# Reading a Binder Against an Acetyltransferase, One Substitution at a Time

Target, ribosomal-protein-alanine N-acetyltransferase from Camelimonas (possibly one domain of it): MSVLRWPWGSSEELVTQRLQPACAAVLAHIHAASFAHGWDEEAMAAMILDDMIQSDGLFASGQPVAPVAFVLSRCVLDEAEILTIAVSDRWRGRRASLRLLQHHLQCLAARGVRTVHLEVEEGNAPALHLYDRFGFIRTGERKGYYARADGSRATAVLMSREL

Starting design, a 90-residue minibinder: MIEVEAEKRPGNKWVFYIRFTSKSGQVANITFTVDMSNPFNPKTDPDSVRVEMDPDFSKEDDEEMERALFKLARPFKFLHFAMPYIMKNR

This enzyme family transfers an acetyl group onto the N-terminal alanine of a ribosomal protein. The site used here mixes three kinds of surface. Acidic residues are plentiful: D40, E42, D50, D78, E79, E81 and E119. Greasy or aromatic ones sit among them, including W39, M47, M52, L77 and L83. Two arginines, R74 and R142, add positive charge.

The starting binder meets this surface with a loop and two helices. In the loop, binder F40 rests on target H37, and binder K43 forms salt bridges with target D40 and E42. On helix 1, binder R67 pairs with target D78 and E79, while binder F70 lies across target R74, V76, E79, A80 and E81. On helix 2, binder K77 pairs with target E81 and E119, and binder F81 sits against target W39, A43 and M47.

Both chains have a residue called R74, so each mention says whose it is. The structures and binding effects described here are computed, not measured; they are plausible, but remain predictions.

Each variant below is compared with the baseline, meaning the best design so far.

## P75E

What happens when the proline at binder position 75, on helix 1, becomes a glutamate?

Prediction: binding is much stronger, and P75E becomes the new baseline. P75 sits against target R142, and its backbone hydrogen-bonds to target Y145. E75 keeps the contact with R142 but loses the bond to Y145, while the neighboring binder R74 now also rests on target E81. A likely reason for the gain is charge: an acidic side chain suits a spot beside an arginine.

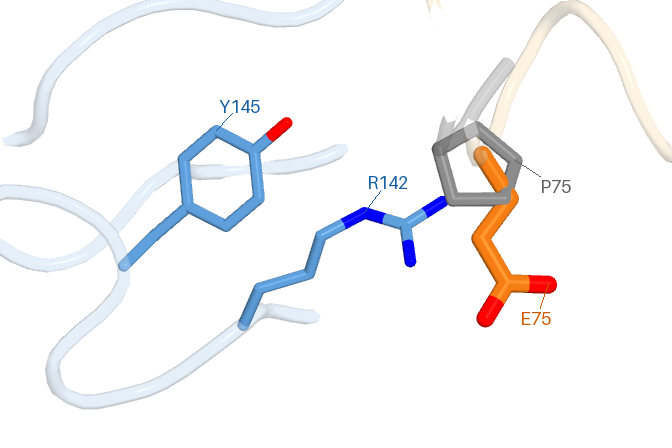
P75E beside target R142 and Y145, with the old side chain in gray, the new one in orange and the target's residues in blue. These views use one predicted model apiece and draw its polar contacts as dashes; some don't hold up in repeat predictions, and the text doesn't count them.

## M83L

Can leucine stand in for methionine at binder position 83, on helix 2?

Prediction: binding is about the same, so the baseline stays as it was. M83 lies against target R74, and L83 does too. Both side chains are nonpolar and similar in size, which probably explains why the exchange makes so little difference.

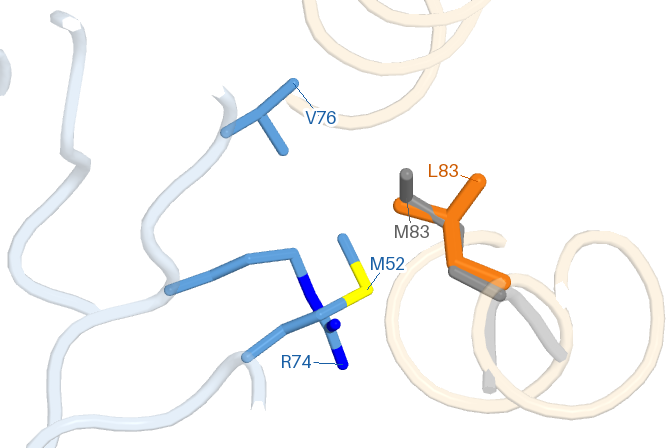
M83L, with target M52, R74 and V76.

## F70Y

Does adding a hydroxyl group to the aromatic ring at binder position 70, on helix 1, change the picture?

Prediction: the variant is a far poorer binder, and the baseline is kept. F70 covers a broad patch made of target R74, V76, E79, A80 and E81. For Y70 the model finds no placement it can trust, so there are no new contacts to read. One inference is that the added polar group is unwelcome where the phenylalanine ring is closely surrounded.

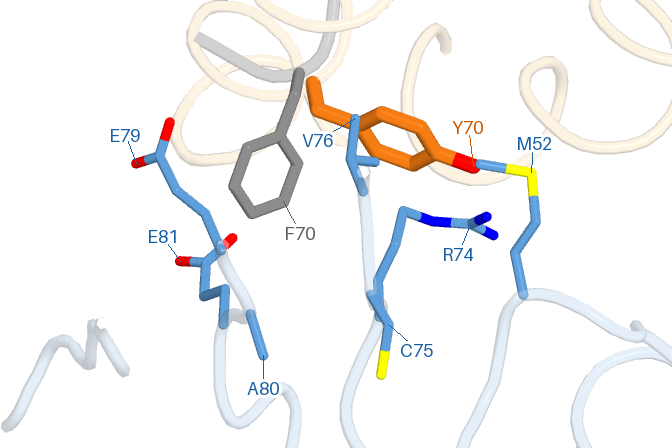
F70Y laid onto the earlier design's pose, near target R74, V76, E79, A80 and E81.

## E75D

Position 75 now holds glutamate. Would aspartate, with the same charge on a shorter side chain, serve as well?

Prediction: the modelled interface deteriorates, and E75 stays in the baseline. On paper the new contacts look richer: where E75 rests on target R142, D75 forms a salt bridge with it and adds a backbone hydrogen bond to target Y145. The contacts therefore don't explain the result. It is a useful reminder that a longer list of interactions need not mean a better predicted binder.

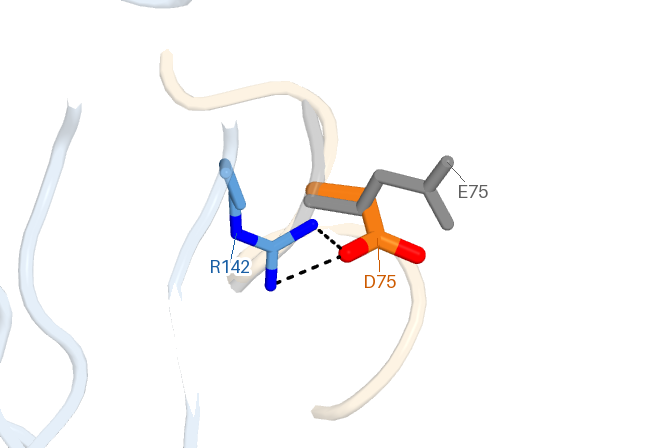
E75D, facing target R142.

## N41D

In the binder's loop, what does replacing the asparagine at position 41 with aspartate do?

Prediction: binding is weaker, and the baseline is unchanged. N41 hydrogen-bonds to target D40. D41 is nearly the same size but negatively charged, and it ends up close to that same acidic residue. Repulsion between the two like charges is the probable cause.

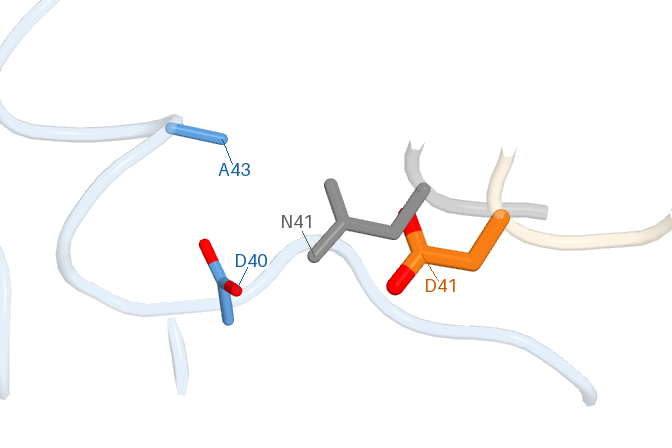
N41D, near target D40 and A43.

## K77Q

How much depends on the charge of the lysine at binder position 77, on helix 2, if glutamine replaces it?

Prediction: this is a poorer binder, so K77 remains. The lysine forms salt bridges with target E81 and E119 and also lies against E119. Q77 makes neither pairing and has only glancing contact with target W39 and L83. Glutamine is polar but neutral, so it cannot replace a salt bridge, and that loss plausibly accounts for the drop.

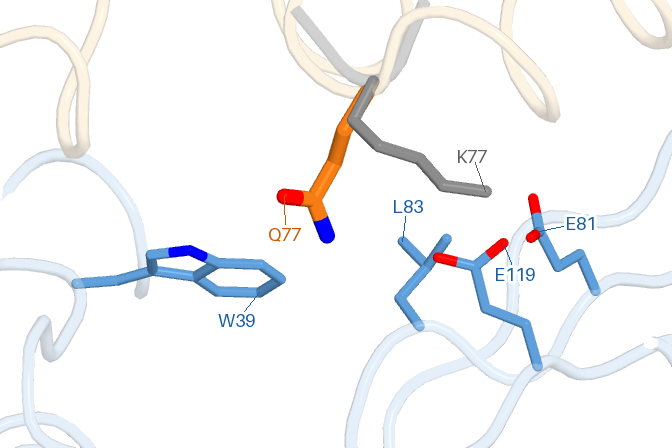
K77Q, with target W39, E81, L83 and E119.

## E75K

What if the charge at binder position 75 is reversed, from glutamate to lysine?

Prediction: the modelled interface gets worse, and the baseline keeps E75. The glutamate rests against target R142, whereas K75 only grazes R142 and Y145. Lysine and arginine are both positive, so mutual repulsion is a reasonable explanation. Since E75D is also predicted to be weaker, negative charge may be helpful here without being the whole story.

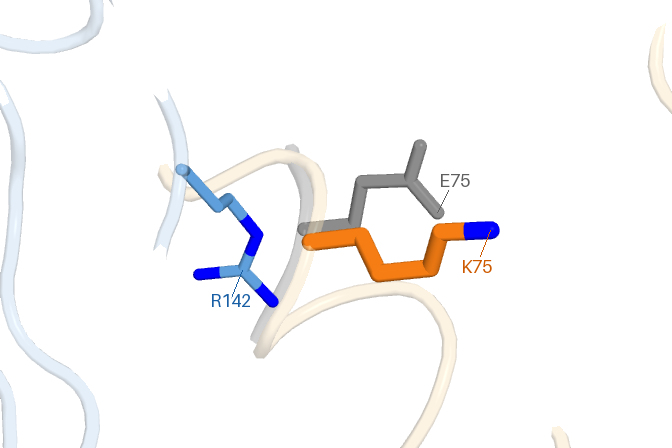
E75K, facing target R142.

## R74Q

On helix 1, can glutamine take over from the arginine at binder position 74?

Prediction: binding is much weaker, and the baseline stands. Binder R74 lies against target E81 and H117 and hydrogen-bonds to H117. The model cannot place Q74 with confidence, so its contacts are unknown. Glutamine is shorter and uncharged, and losing a positive charge beside the acidic E81 is a likely part of the cost.

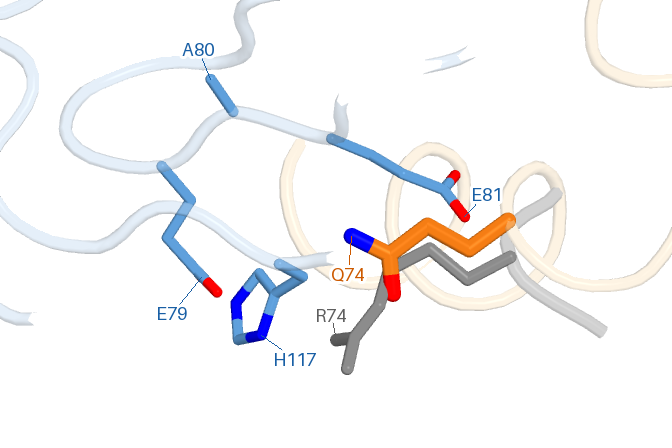
R74Q laid onto the earlier design's pose, near target E79, A80, E81 and H117.

## R74K/P84Y

Here two positions change together: binder R74 on helix 1 becomes lysine, and binder P84 on helix 2 becomes tyrosine. Does the pair work?

Prediction: the variant is a far poorer binder, and neither substitution is carried forward. K74 makes only loose contact with its surroundings, including target E81 and H117, and no longer hydrogen-bonds to H117. Y84 keeps P84's contact with target D50 and adds one with L49, while binder E75 gains a salt bridge with target R142. Lysine preserves the positive charge, so charge alone may not be enough at position 74, but with two changes made at once the loss can't be assigned to either.

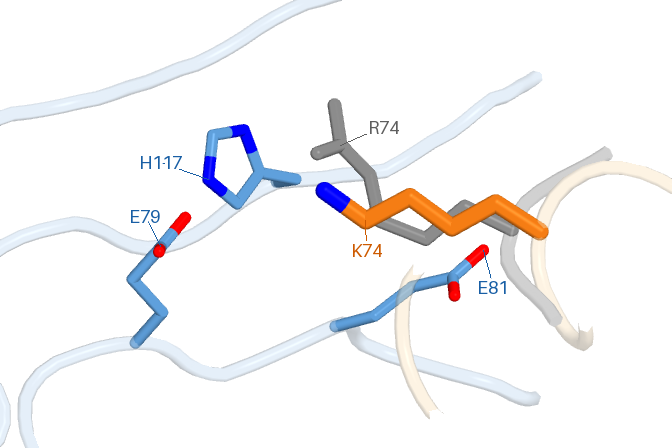
R74K from the paired variant, near target E79, E81 and H117.

## H80R

What does a longer, positively charged side chain do at binder position 80, on helix 2, where arginine replaces histidine?

Prediction: binding is much weaker, and H80 is retained. The histidine side chain hydrogen-bonds to target R74 and E81 and rests on R74 and L83, while its backbone also bonds to R74. R80 keeps the backbone bond and the contact with L83 but loses the rest. Elsewhere, binder K77 picks up contact with target Y145. Placing an arginine next to the target's own arginine probably introduces repulsion.

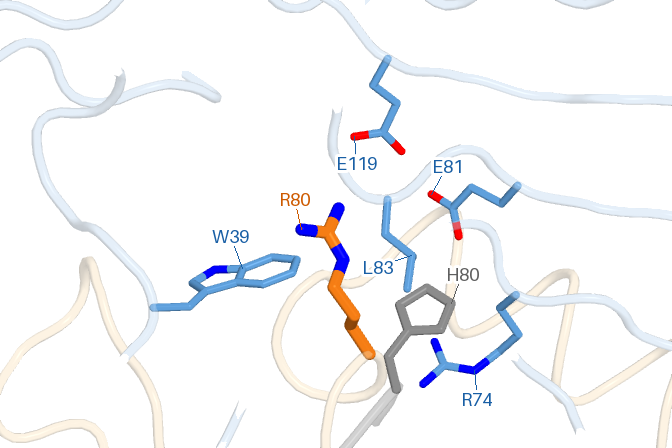
H80R, with target W39, R74, E81, L83 and E119.

## R74H

Could histidine, a smaller ring that can still hydrogen-bond, replace the arginine at binder position 74?

Prediction: the modelled interface deteriorates badly, and binder R74 stays. The arginine's contacts with target E81 and H117 have no dependable replacement, because the model gives no reliable position for H74. Histidine is shorter than arginine and usually carries little positive charge, which may leave it poorly equipped for this spot.

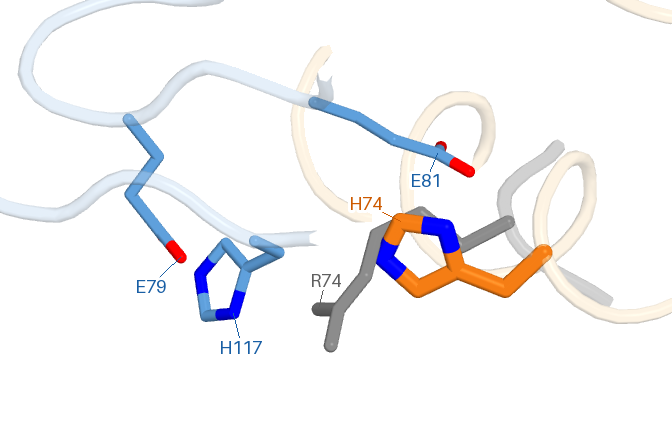
R74H, near target E79, E81 and H117.

## R74Y/P84S

Another double change: tyrosine at binder position 74 and serine at binder position 84. How does it compare?

Prediction: this is a far poorer binder, and the baseline is unchanged. Binder R74's contacts with target E81 and H117 and P84's contact with D50 are both left in doubt, as neither new side chain can be placed with confidence. Tyrosine lacks arginine's positive charge, which fits the loss seen with R74Q, but the share due to P84S remains unknown.

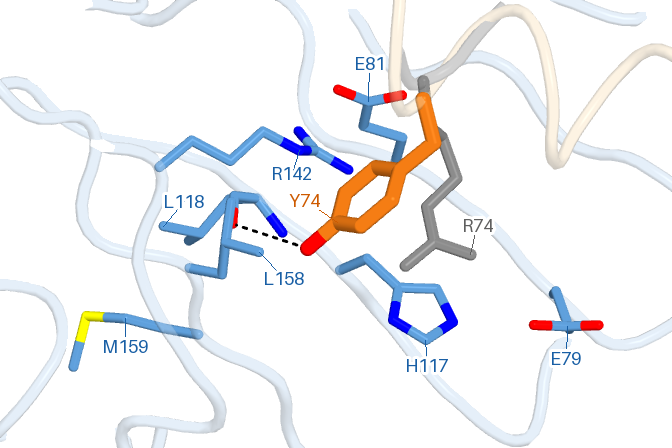
R74Y from the paired variant, with target E79, E81, H117 and R142 among the residues drawn.

## F81W

Does a bigger aromatic ring help at binder position 81, on helix 2, with tryptophan in place of phenylalanine?

Prediction: binding is weaker, so F81 is kept. F81 sits against target W39 and M47. W81 touches both and reaches A43 as well, and binder K77 gains contact with target Y145. Nothing in those contacts accounts for the decline. The larger side chain may simply fit less comfortably, though that is only a guess from its size.

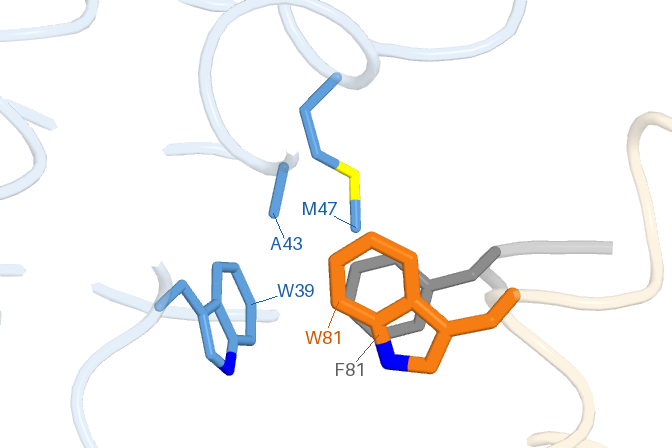
F81W, with target W39, A43 and M47.

## W14Y/F76H

Two aromatic residues change together: W14, on strand 2 of the binder, becomes tyrosine, and F76, in the loop between its helices, becomes histidine. Does it matter?

Prediction: the variant is a better binder, and both substitutions enter the baseline. Neither position has a lasting contact with the target, before or after. The differences appear in the binder's other loop, where F40 gains a backbone hydrogen bond to target W39 and the N41 side chain bonds to the backbone of target D40. How the changes lead to those contacts isn't shown, and the gain belongs to the pair, since neither was tried alone.

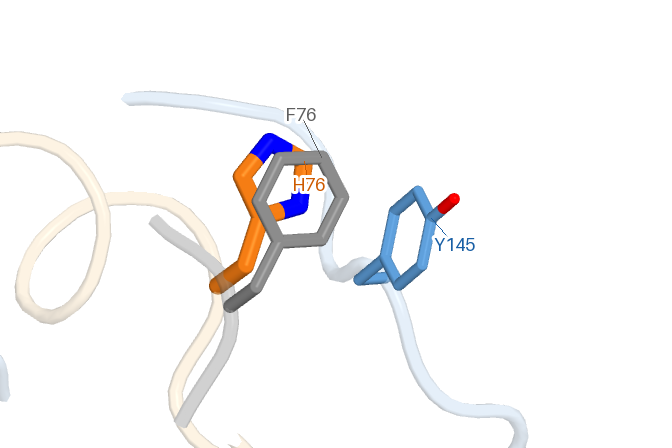
F76H from the paired variant, with target Y145.

## V34A

What does trimming valine to alanine do at binder position 34, on strand 3?

Prediction: binding is stronger, and V34A joins the baseline. Neither V34 nor A34 has a steady contact with the target, and no contact elsewhere is seen to change. The interface therefore offers no explanation. An effect within the binder itself is possible, but nothing here tests it.

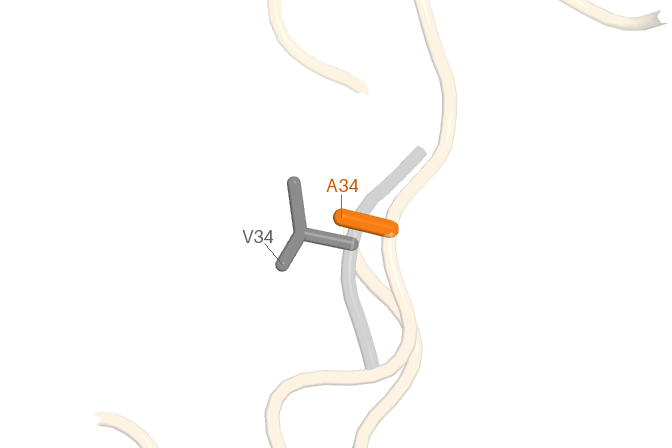
V34A, at a position with no target residue close enough to be drawn.

## M83D

Leucine has already been tried at binder position 83. What about aspartate, which is smaller and charged?

Prediction: the modelled interface deteriorates sharply, and M83 stays. Where methionine rests on target R74, D83 has only slight contact with it, and binder M87 loses its hold on target M52. The opposite charges of aspartate and arginine might have looked promising. Set beside the near-neutral M83L, the result suggests that this spot favors a nonpolar side chain.

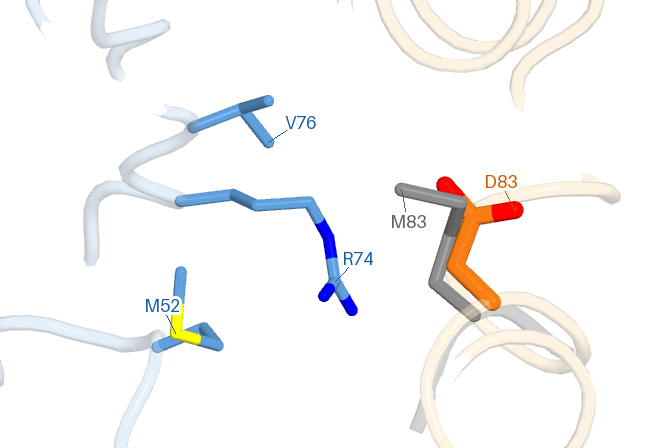
M83D, with target M52, R74 and V76.

## F70M

Can a flexible, greasy methionine replace the aromatic ring at binder position 70?

Prediction: binding is much weaker, and F70 is kept. M70 still touches target V76, E79, A80 and E81 but loses contact with R74. Nearby, binder R74 gains a hydrogen bond to target H117, while the backbone bond from binder E75 to target R142 disappears. Methionine is nonpolar too, so greasiness alone seems insufficient, and the flat ring of phenylalanine may be what matters.

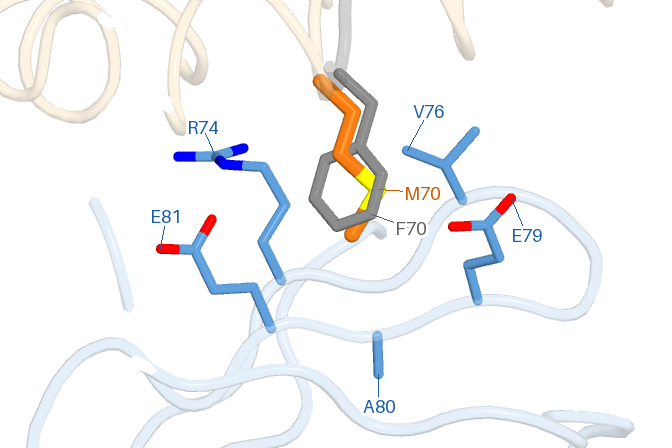
F70M, with target R74, V76, E79, A80 and E81.

## The finished design

The overall best is the baseline that stands after V34A. It carries P75E/W14Y/F76H/V34A and is predicted to bind far more strongly than the starting design.

Final design: MIEVEAEKRPGNKYVFYIRFTSKSGQVANITFTADMSNPFNPKTDPDSVRVEMDPDFSKEDDEEMERALFKLAREHKFLHFAMPYIMKNR

Its interface is modelled with confidence. Binder R74 now forms a salt bridge with target E79, K77 still pairs with E81 and E119, and F70 still covers its full patch.

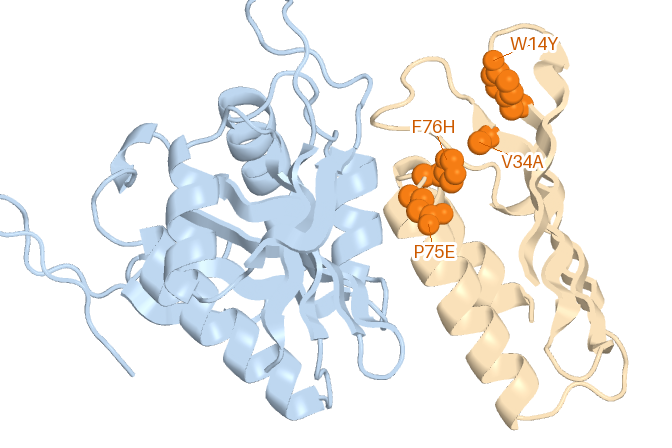
The whole final complex, with the target in pale blue, the binder in pale orange and the side chains that differ from the start as orange spheres.

## What this target wants from a binder

The predictions favor an aromatic, nonpolar side chain at binder position 70. Phenylalanine covers the patch from target R74 to E81, and both tyrosine and methionine cost a great deal. Position 81 also favors phenylalanine, with tryptophan a step down. Position 83 accepts methionine or leucine but not aspartate.

Around these sits a ring of charge. Arginine is favored at position 74, near target E79, E81 and H117: glutamine and histidine each fare far worse alone, while lysine and tyrosine were tried only alongside changes at P84. Lysine suits position 77, where it faces target E81 and E119. Histidine suits position 80, and arginine there is best avoided. At position 75, glutamate is preferred to proline, aspartate and lysine beside target R142, although its advantage over aspartate is unexplained. In the loop, neutral asparagine at position 41 is a better choice than an acid next to target D40.

The broad lesson is to match charge with its opposite while keeping the greasy contacts greasy. M83D shows that an opposite charge nearby does not justify putting an acid in a nonpolar spot. Residues away from the interface deserve attention too: W14Y/F76H as a pair, and V34A alone, are predicted to help without steady contact with the target, for reasons the contacts leave open.